The target is a BMC domain-containing protein from Chloroflexota.

Target sequence: MKGEQIMARTVGIIESRSLVDLMEATDRASKSADVRFVRYERIGEGRVATVMEGDIANLQIALEAARNGHHENGISTRLLTNVDPGLLGVFGLPGGKPWRW

Starting nanobody, numbered sequentially along the chain: EVQLVESGGGLVQAGGFLRLSCELRGSTFSTSIMAWFRQAPGKEREFVAGMSKLGFSVEFVKGRFTISRDNAKSTVYLQMSSLKPEDTAIYFCARLVSKRRYDGGSDYAYWGRGTQVTVSS

The predicted pose of the binder on its target:
């Protein structure tokens, strides 16, 4: 697992109240651009999310694909750029502790 | 009729491993989202691992549990390693179904009967 997470400067987050919708959205995102699945998180109260990483252009394409299969119904996305290496733990990346959304 | 047939549970000592199997009958396996959940006594059923239609997998028990499938056998597997007493639970296979197109509501699933996994220390 080690080392490769140091490169993660930009992360994309896909969130839903539906595990099925989340998995389908994550499939679309992964298929649409060169991005890498990092982890799955339960956020609480029935909400679930996936975290992806890649360069910003690929993440923008991937997150649009995640939303574009639906009318914004149940899928939320967020792009976080310039993630400081010292903050990687907030997103559950190696060397960190459990994080919050 | 959709039927899920689980097998592979049992009693194992801590540090051991088990492989759970679940065969889907009565529906098309290759286009199904398959998942494993578990429920310990007094706890809510929780997601363990899932596999999308395109083969993307999500595993909550990182590094220890791996989901896989064999489309030719219409079977999904959960490979469990480095088992701990806290993994003791009934493990359920599920075929996940979204109802958003019809009612905008939550997911539901076809469930298997479950298979007991007991990890002794």
């Amino acid at each position: 697992m080690k080392g490769e997470q140091i490169m993660a400067r930009t992360v994309g987050i896909i969130e839903s109240r539906s595990l099925v919708d989340l998995m389908e959205a994550t499939d679309r995102a992964s298929k649409s651009a060169d991005v890498r699945f990092v982890r799955y998180e339960r956020i609480g109260e029935g909400r679930v999310a996936t975290v992806m990483e890649g360069d910003i252009a690929n993440l923008q394409i991937a997150l649009e694909a995640a939303r574009n299969g639906h009318h914004e119904n149940g899928i939320s996305t967020r792009l976080l750029t310039n993630v400081d290496p010292g903050l990687l733990g907030v997103f559950g990346l190696p060397g960190g502790k459990p994080w919050r959304w | 009729e959709v039927q899920l047939v689980e097998s592979g549970g049992g009693l194992v000592q801590a540090g051991g491993f088990l492989r759970l199997s679940c065969e889907l009958r009565g529906s098309t396996f290759s286009t199904s989202i398959m998942a494993w959940f578990r429920q310990a006594p007094g706890k809510e059923r929780e997601f363990v691992a899932g596999m999308s239609k395109l083969g993307f997998s999500v595993e909550f028990v990182k590094g220890r549990f791996t989901i896989s499938r064999d489309n030719a056998k219409s079977t999904v597997y959960l490979q469990m390693s480095s088992l701990k007493p806290e993994d003791t639970a009934i493990y359920f296979c599920a075929r996940l179904v979204s109802k958003r197109r019809y009612d905008g509501g939550s997911d539901y699933a076809y469930w298997g009967r479950g298979t007991q996994v007991t990890v002794s220390s």

All structures and binding outcomes here are model predictions, and experiments might show something different.

## Design 1: L54R

Taken alone, the L54R variant is predicted to bind about as tightly as the starting nanobody. The mutation puts a positive charge in place of a hydrophobic side chain in CDR2. Neither version settles into a reliable position on the target, so there are no contacts to interpret. The start remains the running best.

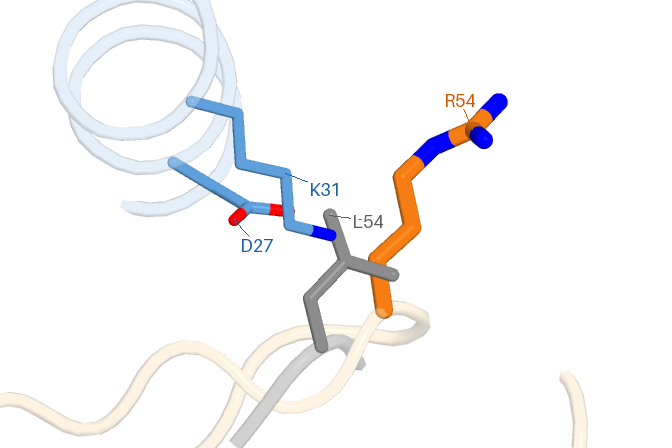
L54R near target D27 and K31, with the old side chain gray, the new one orange and target residues blue. The close-ups each come from a single predicted structure, whose polar contacts are dashed; the text follows the consensus of the predictions, so the two can differ.

## Design 2: F56A

F56A leaves the binder's predicted hold on the target looser, and is dropped. Alanine removes an aromatic ring from CDR2. Lost packing surface is a plausible cause, but the placement is uncertain both before and after.

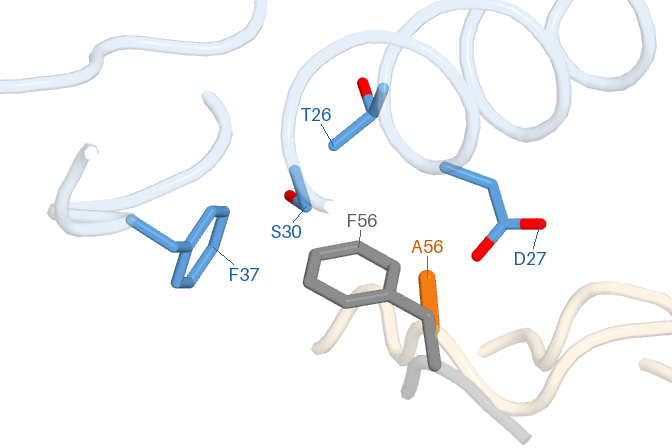
F56A with target T26, D27, S30 and F37.

## Design 3: L96E+D107V

Per the model, L96E+D107V probably impairs recognition of the target. The pair adds a negative charge at one CDR3 position and removes one at another. With no dependable docking, we cannot tell which mutation matters, and neither is kept.

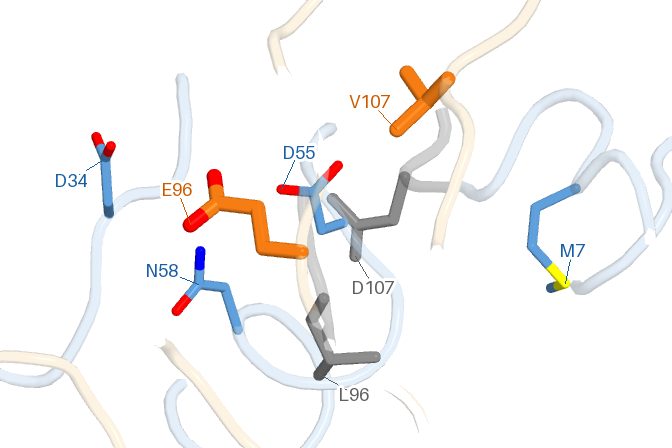
L96E+D107V with target M7, D34, D55 and N58, the old binder laid onto the new pose.

## Design 4: M51S+R100N

The M51S+R100N variant is expected to bind about as tightly as the running best. Smaller, neutral polar side chains enter CDR2 and CDR3, but the binding position stays unresolved. We continue from the starting sequence.

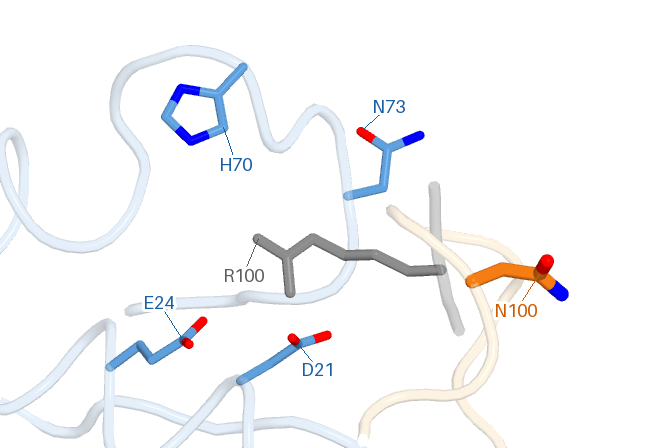
R100N with target D21, E24, H70 and N73.

## Design 5: S52T+S57A

S52T+S57A tightens the predicted hold on the target and becomes the running best. The model now places the binder with confidence. In CDR2, T52 rests against M23 and D27 on a target helix and hydrogen bonds to D27, while A57 makes no lasting contact.

Threonine suits such a mixed surface, offering a hydroxyl to the aspartate and an extra methyl group for packing. Still, A57 could be helping through the shape of the loop, so the credit belongs to the pair.

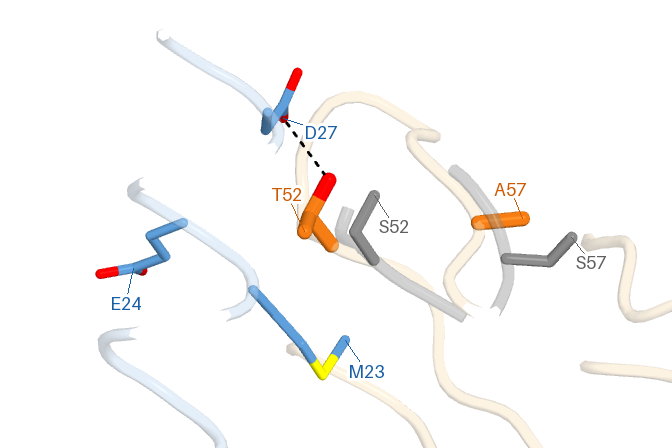
S52T+S57A with target M23, E24 and D27.

## Design 6: V58F

Per the model, V58F probably enhances recognition of the target, and it is carried forward. Valine at this CDR2 position already touches target M23, F37 and Y40. Phenylalanine keeps these and also reaches L19, L22 and T26. The larger ring appears to fill a mostly hydrophobic patch between helix and strand more completely.

The surroundings adjust too. The backbones of binder K53 and L54 gain hydrogen bonds to target D27, and L54 settles against it. Binder F56 loses contact with target T26 and D27, and binder L96 with target L19.

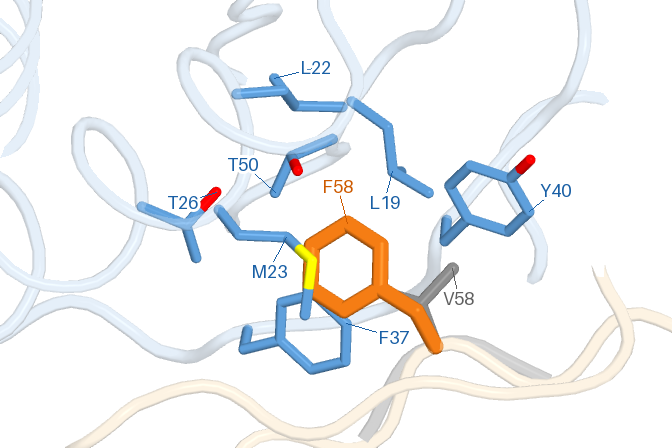
V58F with target L19, L22, M23, T26, F37 and Y40, the old binder laid onto the new pose.

## Design 7: F58Y+R100A

The F58Y+R100A variant is predicted to bind far less tightly than the running best, and is discarded. The model can no longer place it reliably. Binder R100 only grazes target H70 in the running best, whereas F58 lies among hydrophobic side chains. Tyrosine's hydroxyl may find neither room nor a partner there, although this pair does not isolate that effect.

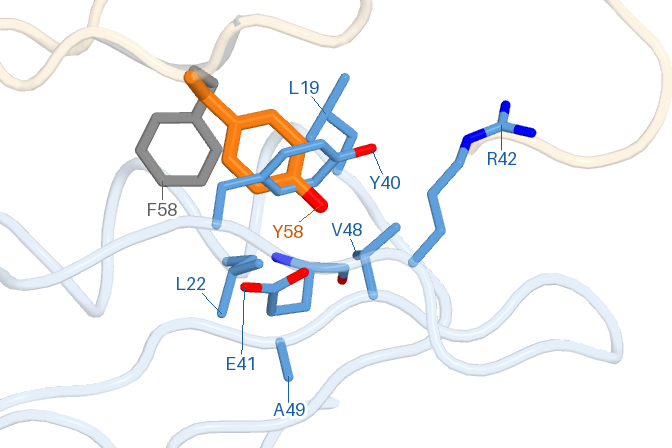
F58Y with target L19, L22, Y40 and R42, the variant laid onto the earlier pose.

## Design 8: F56H

F56H leaves the modelled hold tighter and gives the new running best. Like phenylalanine, histidine lies against target S30 and F37, but it also hydrogen bonds to S30. A flat ring with polar nitrogens seems well matched to a spot where an aromatic residue neighbors a hydroxyl. Elsewhere, binder F58 gains contact with target T50, while binder I33 loses target E24.

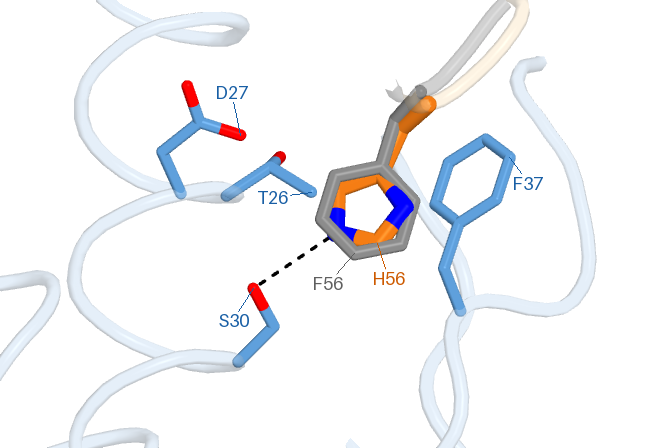
F56H with target T26, D27, S30 and F37.

## Design 9: E59Q+R100Y

Per the model, E59Q+R100Y probably leaves recognition intact, and the running best stands. Binder position 59 only brushes target Y40 with either side chain. In the current running best, R100 of CDR3 forms a salt bridge with target D21 and a hydrogen bond with N73. Tyrosine gives these up to lie against D21 and H71.

Binder I33 also regains target E24, and binder K62 loses its hydrogen bond to the target's Y40 backbone. These exchanges may balance, or the contacts may contribute little.

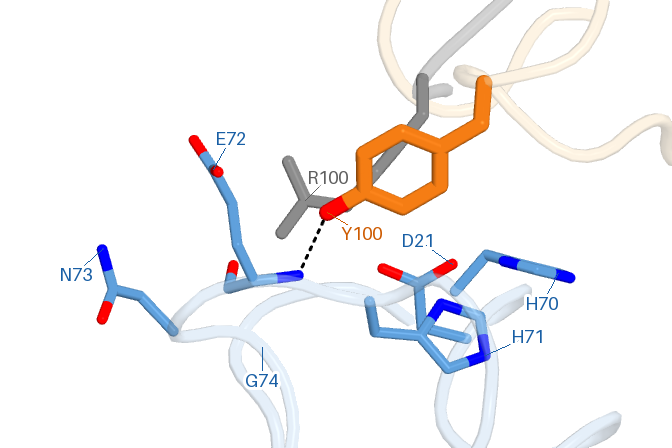
R100Y with target D21, H71 and N73.

## Design 10: L54R+E59W

The L54R+E59W variant is expected to bind far less tightly than the running best, and is not kept. R54 preserves leucine's contacts with target D27 but brings its positive charge close to target K31. W59 presses against target F37, where glutamate only skimmed Y40.

Binder H56 shifts from target F37 to D27, F58 loses target L19, and F60 loses target R42, although binder D107 gains target S18. Charge repulsion and crowding by tryptophan are both plausible causes. L54R looked neutral in design 1, but without a settled interface that says little about its effect here.

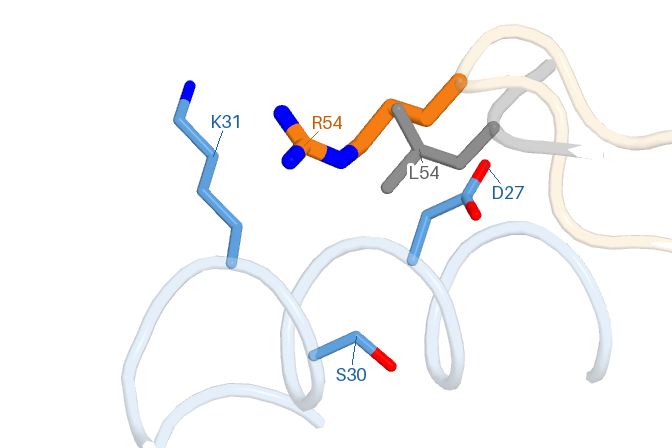
L54R with target D27, S30 and K31.

## Design 11: K53R

K53R leaves the predicted hold about as it was, so lysine stays. Arginine retains the backbone hydrogen bond to target D27 and adds a salt bridge with target E24. Exposed charge pairs often gain little, because water already solvates both partners well, and that may apply here.

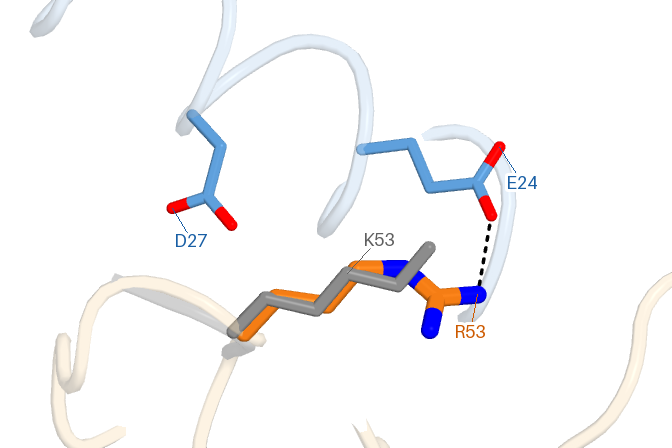
K53R with target E24 and D27.

## Design 12: K99R+R100Y

Per the model, K99R+R100Y probably leaves recognition unchanged, and it is not adopted. Binder K99 touches target S18, whereas R99 finds no steady partner. Y100 trades arginine's bonds to target D21 and N73 for contact with H71. Losing these at no clear cost suggests that this part of CDR3 bears little of the load.

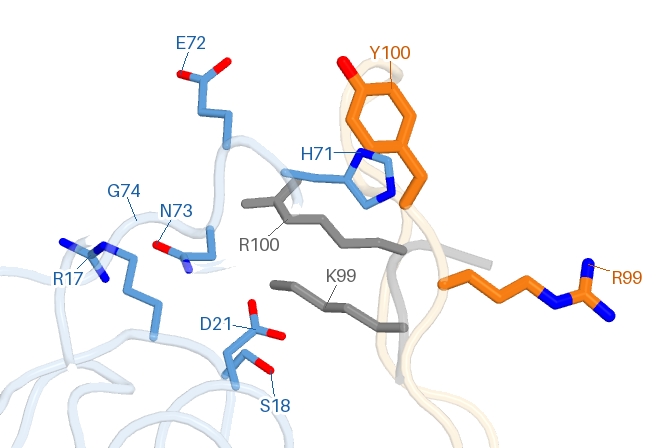
K99R+R100Y with target S18, D21, H71 and N73.

## Design 13: G50F

Taken alone, the G50F variant is predicted to bind far less tightly than the running best, and is dropped. Binder G50 in CDR2 makes only glancing contact with target M23, and with phenylalanine the docking becomes unreliable. Light contact need not mean spare room: the ring may crowd M23 or disturb the nanobody's own packing.

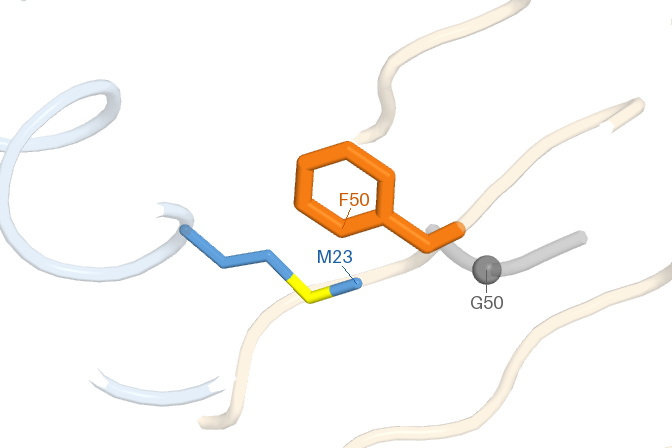
G50F with target M23.

## Design 14: K99R

K99R leaves the computed hold much as it was, and the running best stays. Without a neighboring mutation, arginine exchanges lysine's contact with target S18 for a salt bridge with target D21. As at binder position 53, an added charge pair brings no clear benefit.

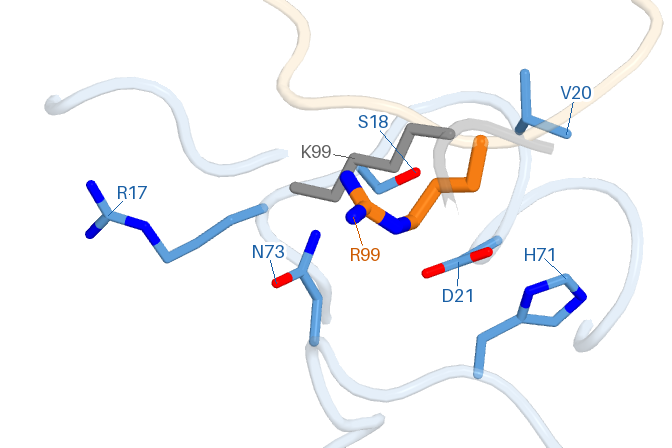
K99R with target S18 and D21.

## Design 15: A57L+F58I

Per the model, A57L+F58I probably impairs recognition severely, and neither mutation is kept. In the running best, A57 just reaches target F37 and F58 spans the hydrophobic patch. The variant has no trustworthy placement. Isoleucine is hydrophobic, but its shorter, branched shape may fail to cover what the ring does. The added bulk of L57 could also be responsible.

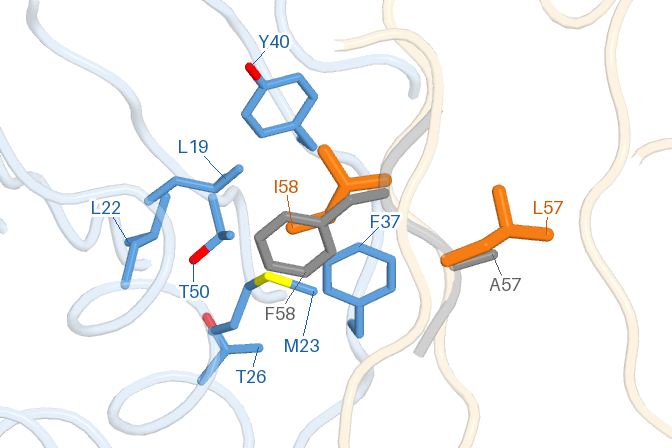
A57L+F58I with target L19, M23, F37 and Y40, the variant laid onto the earlier pose.

## Design 16: S98Q+R100K

The S98Q+R100K variant is expected to bind about as tightly as the running best, which is retained. Serine hardly reaches target V20 and D21, while the longer glutamine contacts V20, E24 and H70 and hydrogen bonds to D21. K100 loses arginine's bonds and has no stable partner.

Binder I33 and K53 also pick up target E24, the latter through a salt bridge, and binder L96 reaches target L19. The new contacts do not add up to a predicted gain.

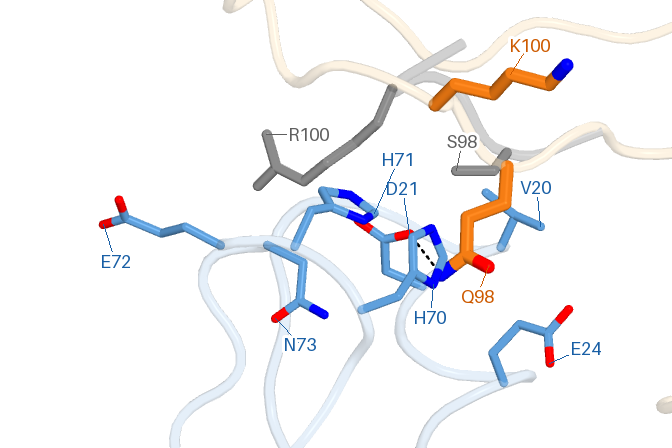
S98Q+R100K with target V20, D21, E24, H70 and N73.

## Design 17: R100Y

R100Y leaves the modelled hold about as it was, and arginine stays. Tyrosine loses the bonds to target D21 and N73 and only skims target E72. With the mutation now isolated, we can infer that the salt bridge is dispensable, however convincing it looks.

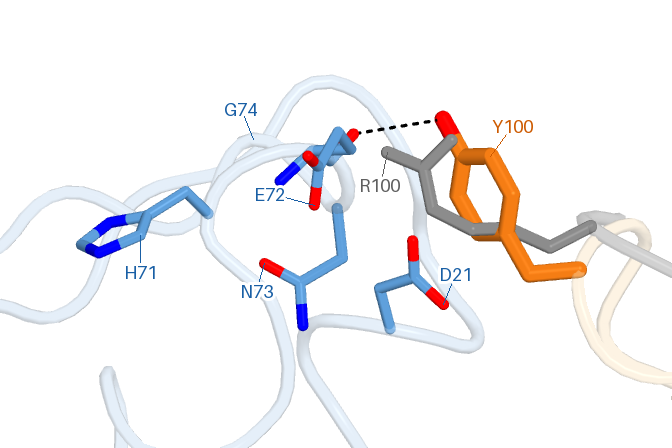
R100Y with target D21, E72 and N73.

## Design 18: R101S

Per the model, R101S probably leaves recognition intact, and the running best is unchanged. Neither side chain at this CDR3 position makes sustained contact with the target, which fits the neutral result.

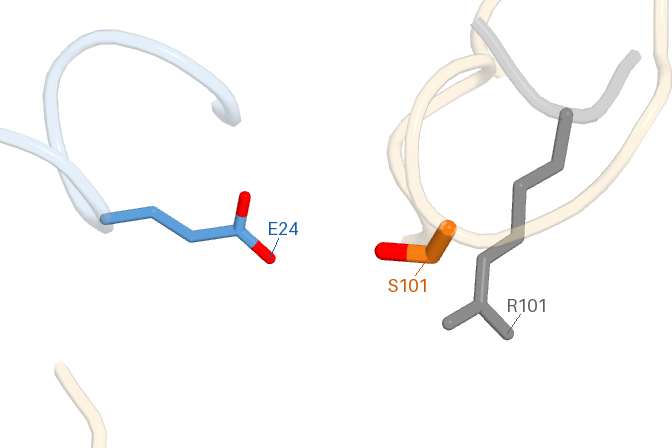
R101S with target E24, the old binder laid onto the new pose.

## Design 19: F58Q+R100Y

The F58Q+R100Y variant is predicted to bind far less tightly than the running best, and is discarded. The model loses confidence in where it sits. Since R100Y alone is tolerated, F58Q is the likely cause. A flexible polar amide is a poor substitute for a ring nestled among the target's leucines, methionine and aromatic residues.

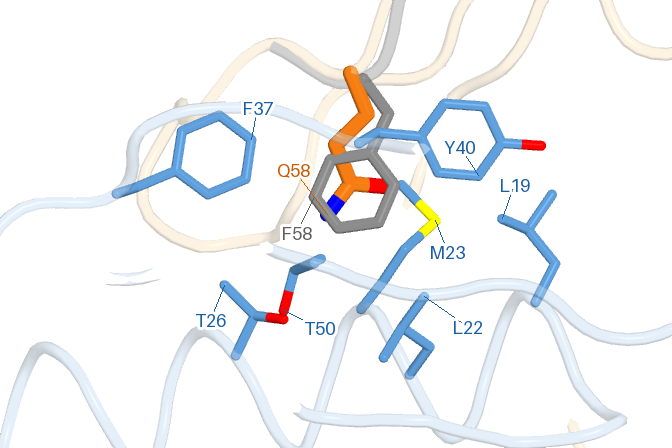
F58Q with target L19, L22, M23, F37 and Y40, the variant laid onto the earlier pose.

## What the target wants

The best design overall is design 8, carrying S52T+F56H+S57A+V58F. It has a confidently modelled interface and is predicted to bind far better than the start.

Final sequence: EVQLVESGGGLVQAGGFLRLSCELRGSTFSTSIMAWFRQAPGKEREFVAGMTKLGHAFEFVKGRFTISRDNAKSTVYLQMSSLKPEDTAIYFCARLVSKRRYDGGSDYAYWGRGTQVTVSS

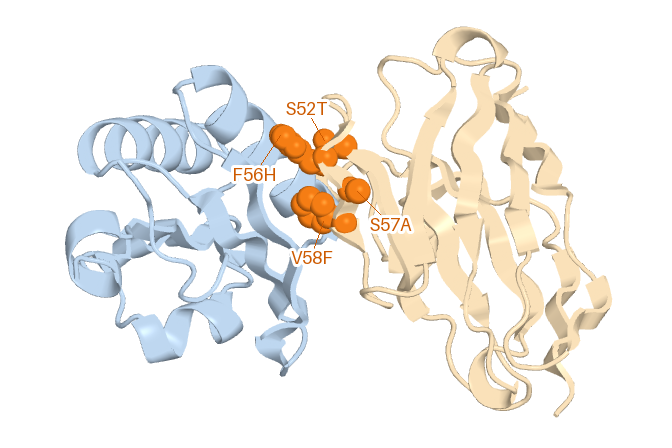
The final complex, with the target pale blue, the binder pale orange and side chains that differ from the start as orange spheres.

The predictions favor an interface built around CDR2. Its center is phenylalanine at binder position 58, against target L19, L22, M23, T26, F37, Y40 and T50. Histidine at 56 supplies a ring for target F37 and a hydrogen bond for S30. Threonine at 52, introduced together with alanine at 57, meets target M23 and D27, and the backbone at 53 and 54 also bonds to D27.

Around this core, binder I33 touches target M23, framework F47 meets L19 and Y40, F60 meets R42, and K62 bonds to the Y40 backbone. In CDR3, L96 touches target V20, while positions 98 to 101 tolerate the substitutions tried on the final design without any predicted gain.

The predictions favor keeping glycine at 50 over a bulky ring, and avoiding the L54R+E59W combination. They also argue against replacing F58: tyrosine, isoleucine and glutamine all appear in much weaker designs, though each came with a second mutation. Extra salt bridges to target D21 or E24 earn little. The model prefers a close hydrophobic fit between the target's helix and strands, flanked by hydrogen bonds to D27 and S30.